Engineer: The starting design is an 87-residue minibinder, and its target is a penicillin-binding C-terminal domain-containing protein from the Bacteroidota/Chlorobiota group.

Target sequence: MAPGVAALTAPPDTLRSSATTGTPLIRALPAQLNNKPVSRYVLLEAPALSGVAGRSFAWIPEGTTPGTHDVRFRAQHPNAEPDTLVLRIELTS

Starting design: GEEEEEGDDDEDEEQVQAIVAIFASLFAQLIRRLGRRGSKEARKKVREKLKKHFKAMVEQAKDFGLSEKQEKKLEKMAEKVIKKLLR

The predicted pose of the binder on its target:
């Protein structure tokens, strides 16, 4: 069996957070990614009742099913191609 | 090693304003989902839920390294947002 996904010990750009249903989550996003400063973050894929402004992300998981929820951001750099940041949220009851 | 951030800068004011902007948008959406009812009891329940969410978000904002002064600003601005949304 040959997996098509590389099994690296260092994850690329994935952050982890925990949240409980009925309780909002707020998370600071990194000022640097891959040793490059981030000029702005833009949401690419996110659950309802979530948003980003500046380097702040917030989510109110009201009525959201427990489990793993990924939020994807585009991290823009002043003089480089953008990176993708994933925030993986484990939502429990 | 990891290093601790120290000192207060004016750029942290922009972070407080960003958090408040997110609060306003998300609380407006939450009010719509909870159902706006005309009864006094329904509006009290929505207000209590918003205050609970606000307190939880302020507590988590401490992980941003906000100063005590910035936490008071956040609390004050968020209370104003909740008042406007529940008028």
């Amino acid at each position: 069996m040959a997996p098509g996904v590389a099994a690296l010990t260092a994850p690329p750009d994935t952050l982890r957070s925990s949240a409980t249903t009925g309780t909002p989550l707020i998370r600071a996003l990194p000022a640097q990614l891959n040793n490059k400063p981030v000029s702005r973050y833009v949401l690419l894929e996110a659950p309802a009742l979530s948003g980003v402004a500046g380097r702040s992300f917030a989510w109110i998981p009201e009525g959201t099913t427990p489990g793993t929820h990924d939020v994807r951001f585009r991290a823009q750099h002043p003089n480089a191609e953008p990176d993708t940041l994933v925030l993986r949220i484990e939502l429990t009851s | 090693g990891e290093e601790e951030e120290e000192g207060d800068d004016d750029e942290d004011e922009e972070q407080v304003q960003a958090i408040v902007a997110i609060f306003a948008s998300l609380f407006a959406q939450l009010i719509r989902r909870l159902g706006r009812r005309g009864s006094k009891e329904a509006r009290k329940k929505v207000r209590e839920k918003l205050k609970k969410h606000f307190k939880a978000m302020v507590e988590q904002a401490k992980d941003f390294g906000l100063s005590e002064k910035q936490e008071k600003k956040l609390e004050k601005m968020a209370e104003k947002v909740i008042k406007k949304l529940l008028r």

How does the binder sit?

Analyst: All structures and binding outcomes here are computed, not measured. Binder helix 1 lays I22, L26 and F27 across the target's strands between S50 and I60. From helix 2, K49 and H53 meet target E62, while Q60 and F64 lie along target P24 to A28.

Engineer: Evaluate L30K, where the binder's leucine rests against target E62: better binder, worse binder, or equivalent?

Analyst: A worse binder, by prediction, so the baseline stays. The candidate has no reliable pose to inspect. Lysine might seem a natural partner for glutamate, but with target L49 and I60 nearby, this spot may prefer a nonpolar side chain.

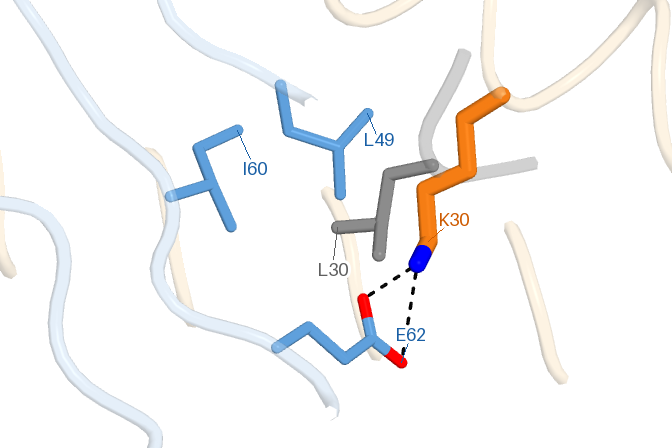
L30K near target L49, I60 and E62, with the old side chain in gray, the new one in orange and target residues in blue. In every panel, a dashed line is a polar contact in that particular model; some don't hold up in repeat predictions, and the text doesn't count them.

Engineer: Binder D8, Q15 and V16 have no lasting hold on the target. Does D8G/Q15D/V16I favour binding or disfavour it?

Analyst: Neither, the prediction suggests. The new residues also stay clear of the target, which probably explains it. None is kept.

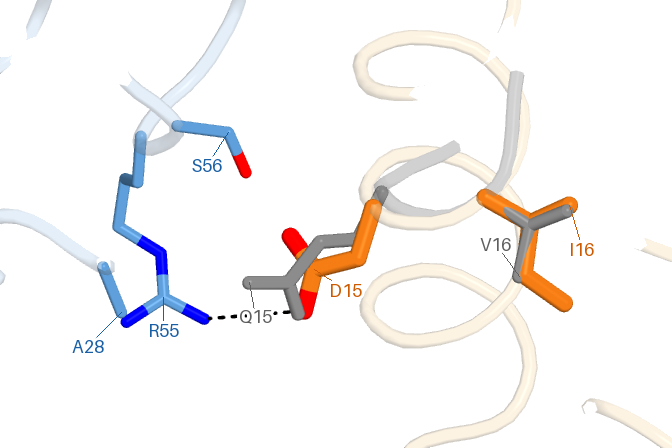
Q15D and V16I with target A28, R55 and S56.

Engineer: Binder L34 also lacks a stable contact. Can you tell me whether L34Y improves or worsens binding?

Analyst: It looks neutral in the prediction and is dropped. The tyrosine leans on target E62 and hydrogen-bonds to it, and binder R33 and I22 add contacts too. Exposed hydrogen bonds may gain little over those made with water.

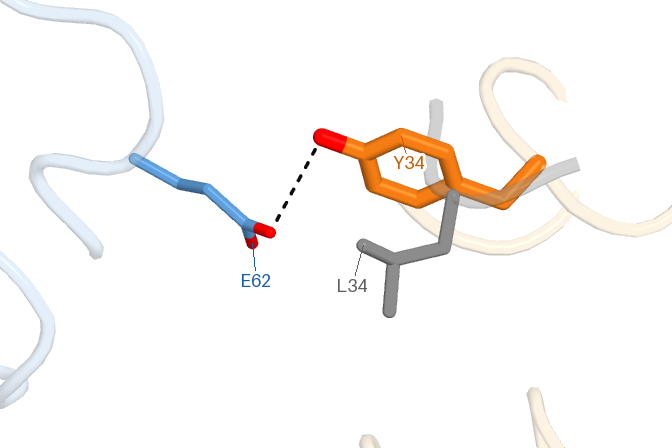
L34Y beside target E62.

Engineer: Evaluate D10P/A18D. Binder D10 is off the interface, and A18 touches target A53.

Analyst: A better binder, as modelled, and the new baseline. P10 stays away from the target, D18 still touches A53, and binder I22 now also reaches target G51 and F57. Aspartate may suit the nearby positive charge of target R55, though no salt bridge appears. Proline could instead help define the start of helix 1, so the credit cannot be assigned.

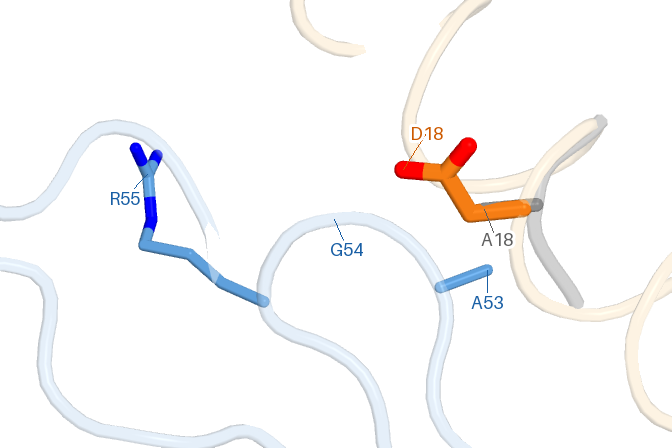
A18D with target A53, G54 and R55.

Engineer: Binder F27 lies against target I60, and K49 forms a salt bridge with target E62. Does F27L/K49M favour binding?

Analyst: It is predicted to disfavour it, and we keep the baseline. The smaller L27 loses I60, and uncharged M49 only grazes E62. Either the lost packing or the lost charge pair could be responsible.

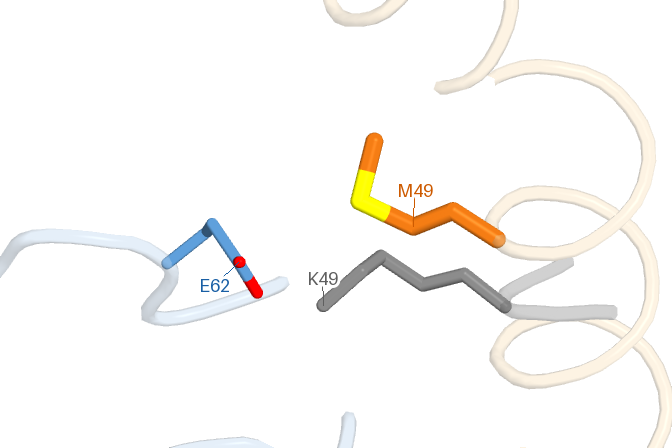
K49M beside target E62.

Engineer: Binder Q60 hydrogen-bonds to the backbone of target P24 and touches I26, while F64 covers target I26 and R27. Does Q60M/F64E improve or worsen binding?

Analyst: It worsens predicted binding and is discarded. M60 sits against L25 and I26, but its side chain cannot replace the amide's hydrogen bond. E64 bonds to the backbone of target A28 while giving up the ring's packing, and binder I22 loses target F57. Both replacements plausibly contribute.

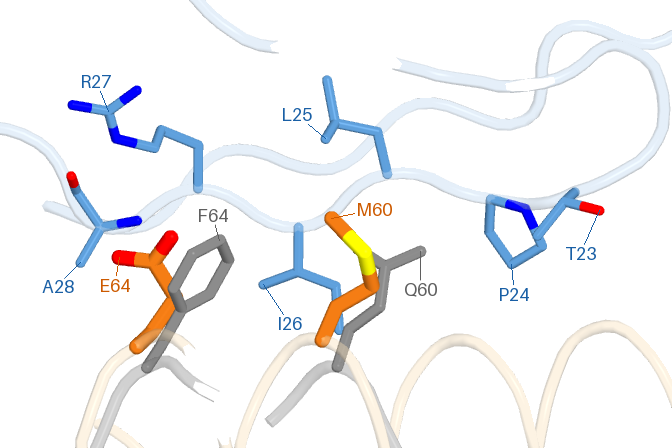
Q60M and F64E along target T23 to A28.

Engineer: Evaluate I22L/A61S. Binder I22 nestles among target G51 to A53 and S56 to A58, and A61 just brushes target I26.

Analyst: Equivalent by prediction, so neither is adopted. L22 meets the same residues, S61 has no stable contact, and binder F64 picks up target S56. The hollow seems to accept either branched hydrophobic side chain.

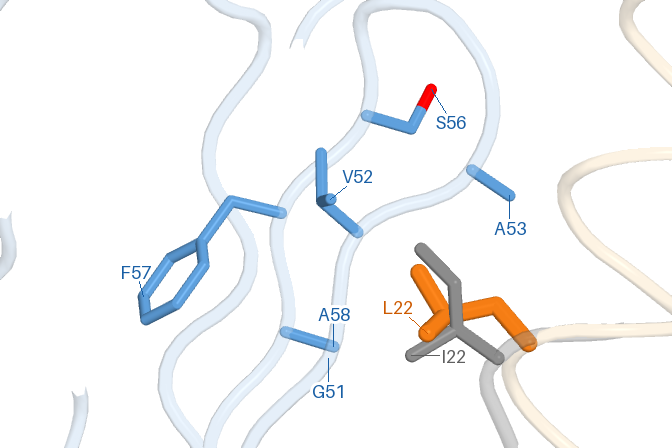
I22L among target G51, V52, A53, S56, F57 and A58.

Engineer: Binder D18 sits against target A53. Does D18L favour binding or disfavour it?

Analyst: It disfavours it in the model, so aspartate stays. Leucine still touches A53, so the contacts alone don't explain the drop. This single replacement does show a preference for aspartate over leucine, perhaps for its charge near target R55.

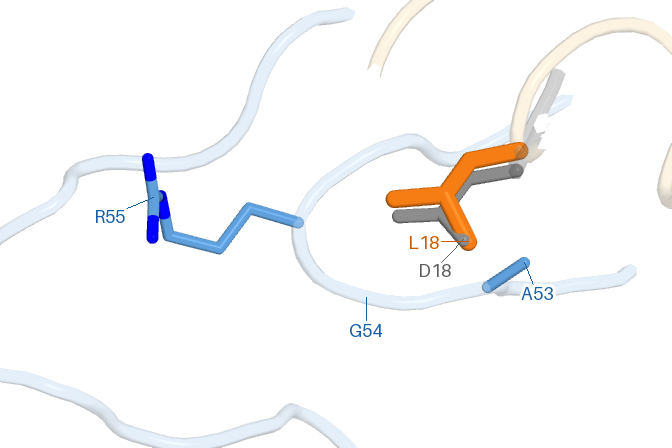
D18L with target A53, G54 and R55.

Engineer: Can you tell me whether K45R, at a helix 2 position away from the target, improves or worsens binding?

Analyst: Neither is expected. Arginine keeps the charge and likewise makes no contact. The baseline is unchanged.

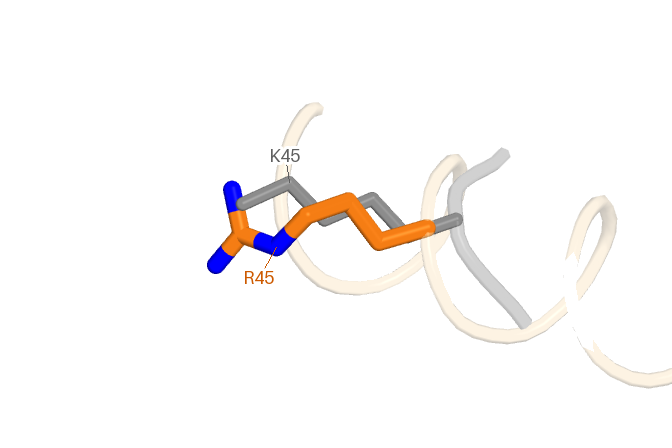
K45R, with no target residue close enough to draw.

Engineer: Evaluate L30M. In the baseline, binder L30 touches target I60 and E62.

Analyst: An equivalent binder, as computed, and not carried forward. Methionine shifts onto target L49, while binder Q29 and R33 lose their contact with it. Together with L30K, this suggests that nonpolar character matters more here than exact shape.

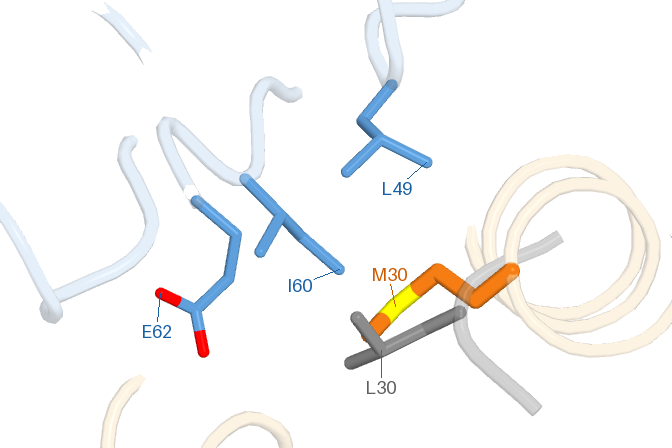
L30M with target L49, I60 and E62.

Engineer: Binder Q15 skims target A28 and S56, I22 fills its hollow, and A24 has no target partner. Does Q15I/I22L/A24R favour binding or disfavour it?

Analyst: It favours predicted binding, and all three enter the baseline. L22 keeps the same neighbours, while I15 and R24 make no lasting contact, so the interface offers no clear explanation. I22L was neutral alongside A61S, which hints that the other replacements or the combination matter, possibly through the helix itself.

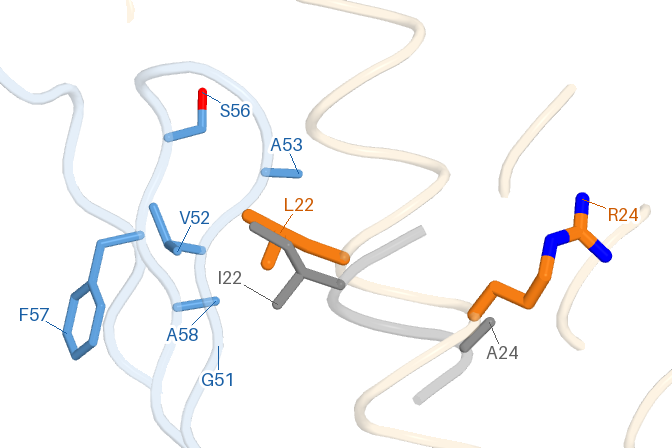
I22L and A24R with target G51 to A53 and S56 to A58.

Engineer: Binder D18 touches target A53, and Q60 hydrogen-bonds to the backbone of target P24 and I26. Does D18S/Q60L improve or worsen binding?

Analyst: It worsens it greatly, by prediction, and is set aside. S18 still touches A53 but carries no charge. L60 rests on I26 without either backbone bond. Both candidates with a nonpolar residue at 60 decline, which fits a need for the amide, although neither tests it alone.

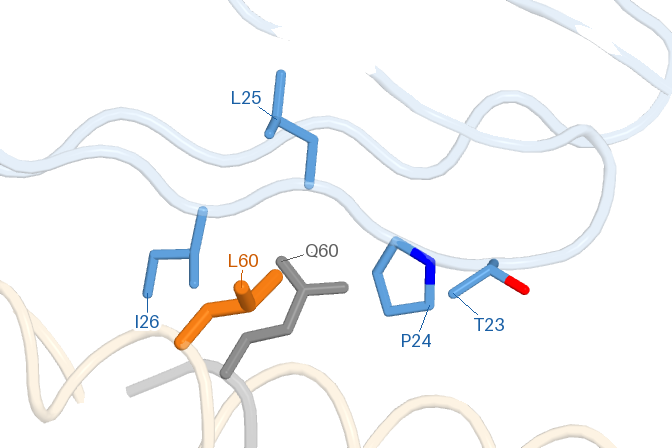
Q60L along target T23, P24, L25 and I26.

Engineer: Evaluate D18Y/L22Y/F64W. Binder D18 meets target A53, L22 occupies the hollow beside it, and F64 covers target I26 to A28 and S56.

Analyst: A far worse binder in the prediction, with no trustworthy pose, so the baseline holds. Every side chain grows, and crowding is a reasonable guess, particularly in the close-fitting site at 22. No single replacement can be blamed.

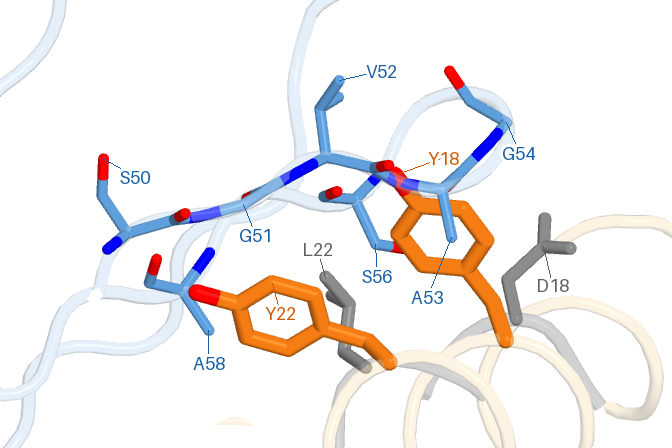
L22Y and D18Y laid onto the baseline's pose, near target S50 to G54, S56 and A58.

Engineer: Binder A21 grazes target A53, and L26 lies against target L49, S50, A58 and I60. Does A21P/L26M favour binding?

Analyst: It is expected to disfavour it strongly and is not kept. P21 presses on A53, M26 adds target W59, and binder I15 and Q29 gain hydrogen bonds. However, binder F27 loses target I60, H53 loses P24, and F64 loses A28. A mid-helix proline may distort the helix and shift the docking, though methionine could contribute.

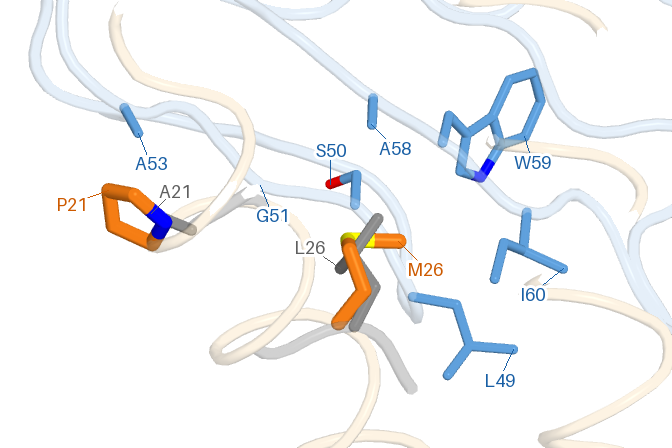
L26M and A21P with target L49, S50, A53, A58, W59 and I60.

Engineer: Binder Q29 makes only glancing contact with target L49. Can you tell me whether Q29R improves or worsens binding?

Analyst: It improves modelled binding and joins the baseline. Arginine lies along L49 and hydrogen-bonds to the backbone of target S50, although binder F23 loses target I26. Its long aliphatic stem and hydrogen-donating tip probably let it pack and bond at once.

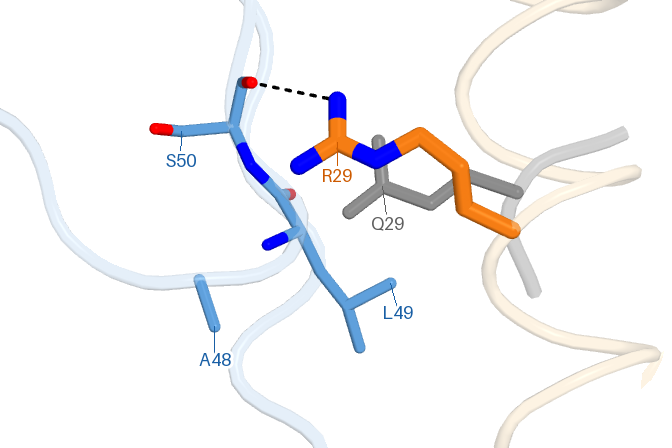
Q29R with target A48, L49 and S50.

Engineer: Evaluate E79I/K83D, both in binder helix 3 and clear of the target.

Analyst: A worse binder, computationally, so both are dropped. Neither new residue reaches the target, leaving the result unexplained by contacts. E79 and K83 are about a turn apart, so a helix-stabilising charge pair may be lost.

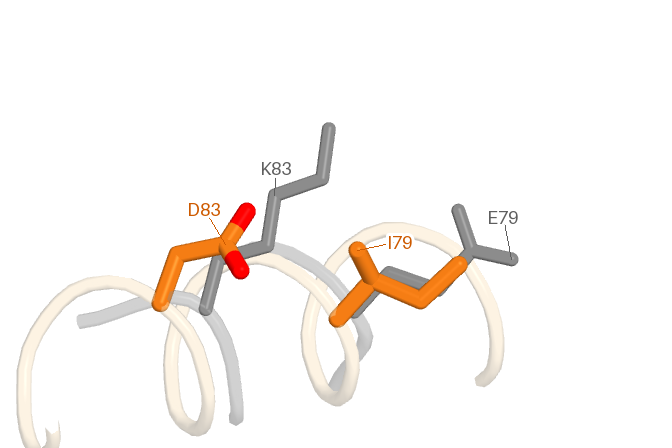
E79I and K83D, with no target residue close enough to draw.

Engineer: Binder D63 has no consistent target contact. Does D63Q favour binding or disfavour it?

Analyst: The prediction disfavours it, and D63 stays. Glutamine gains a hydrogen bond to the backbone of target I26, so the contacts don't account for the decline. The lost negative charge might matter, but that is conjecture.

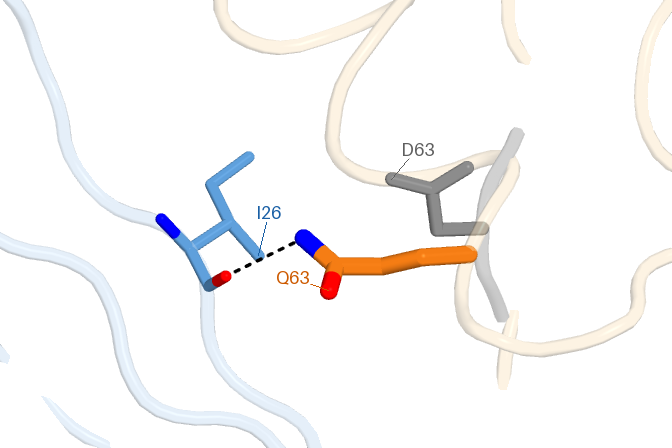
D63Q beside target I26.

Engineer: Binder E11 brushes target R55, R29 engages target L49 and S50, and F64 covers target I26 to A28 and S56. Does E11M/R29Y/F64Y improve or worsen binding?

Analyst: It sharply worsens predicted binding and is rejected. M11 leaves the target, Y29 keeps L49 but loses the S50 bond, and binder L30 loses target I60 and E62. Y64 gains hydrogen bonds to S56 and the backbone of R27 and A28. Giving up the helpful arginine is a likely factor, but the three effects cannot be separated.

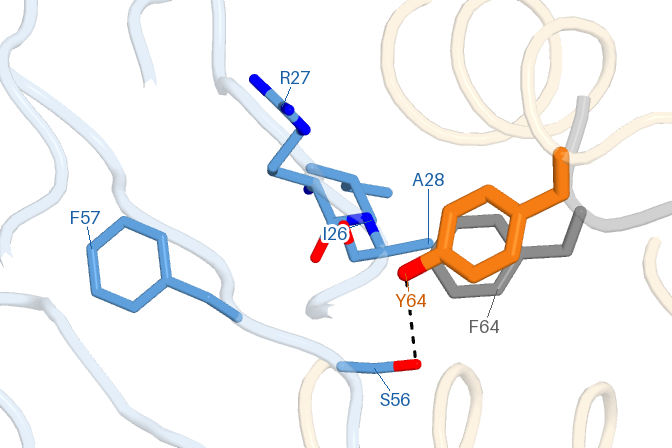
F64Y with target I26, R27, A28, S56 and F57.

Engineer: Which design comes out best overall?

Analyst: The one carrying D10P/Q15I/A18D/I22L/A24R/Q29R. It is predicted to bind far better than the start, with a confidently modelled interface.

Final sequence: GEEEEEGDDPEDEEIVQDIVALFRSLFARLIRRLGRRGSKEARKKVREKLKKHFKAMVEQAKDFGLSEKQEKKLEKMAEKVIKKLLR

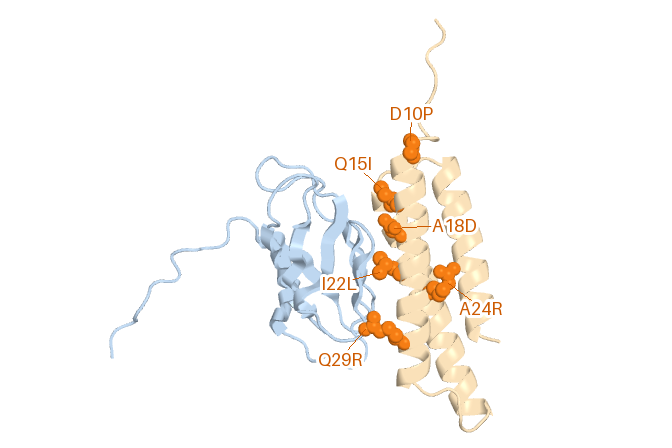
The whole final complex, with the target pale blue, the binder pale orange and side chains that differ from the start as orange spheres.

Engineer: What does this target want from a binder?

Analyst: The predictions favour a hydrophobic face on helix 1: leucine or isoleucine at 22 in the hollow by target V52 and A58, L26 and F27 against target I60, and leucine or methionine at 30. At its borders they favour aspartate at 18, by target A53, and arginine at 29, reaching target L49 and the S50 backbone.

On helix 2, the best design keeps K49 and H53 paired with target E62, the Q60 amide bonded to the backbone of target P24 and I26, and F64 over target I26 to A28. Support for these is less direct, since H53 is never varied and the others change only in combination.

The predictions argue against lysine at 30, leucine at 18 and glutamine at 63. More tentatively, they discourage proline in mid-helix, bulkier aromatics across 18, 22 and 64, and nonpolar replacements at 49 or 60. Positions away from the target can still matter, and an extra hydrogen bond alone is no assurance of better predicted binding.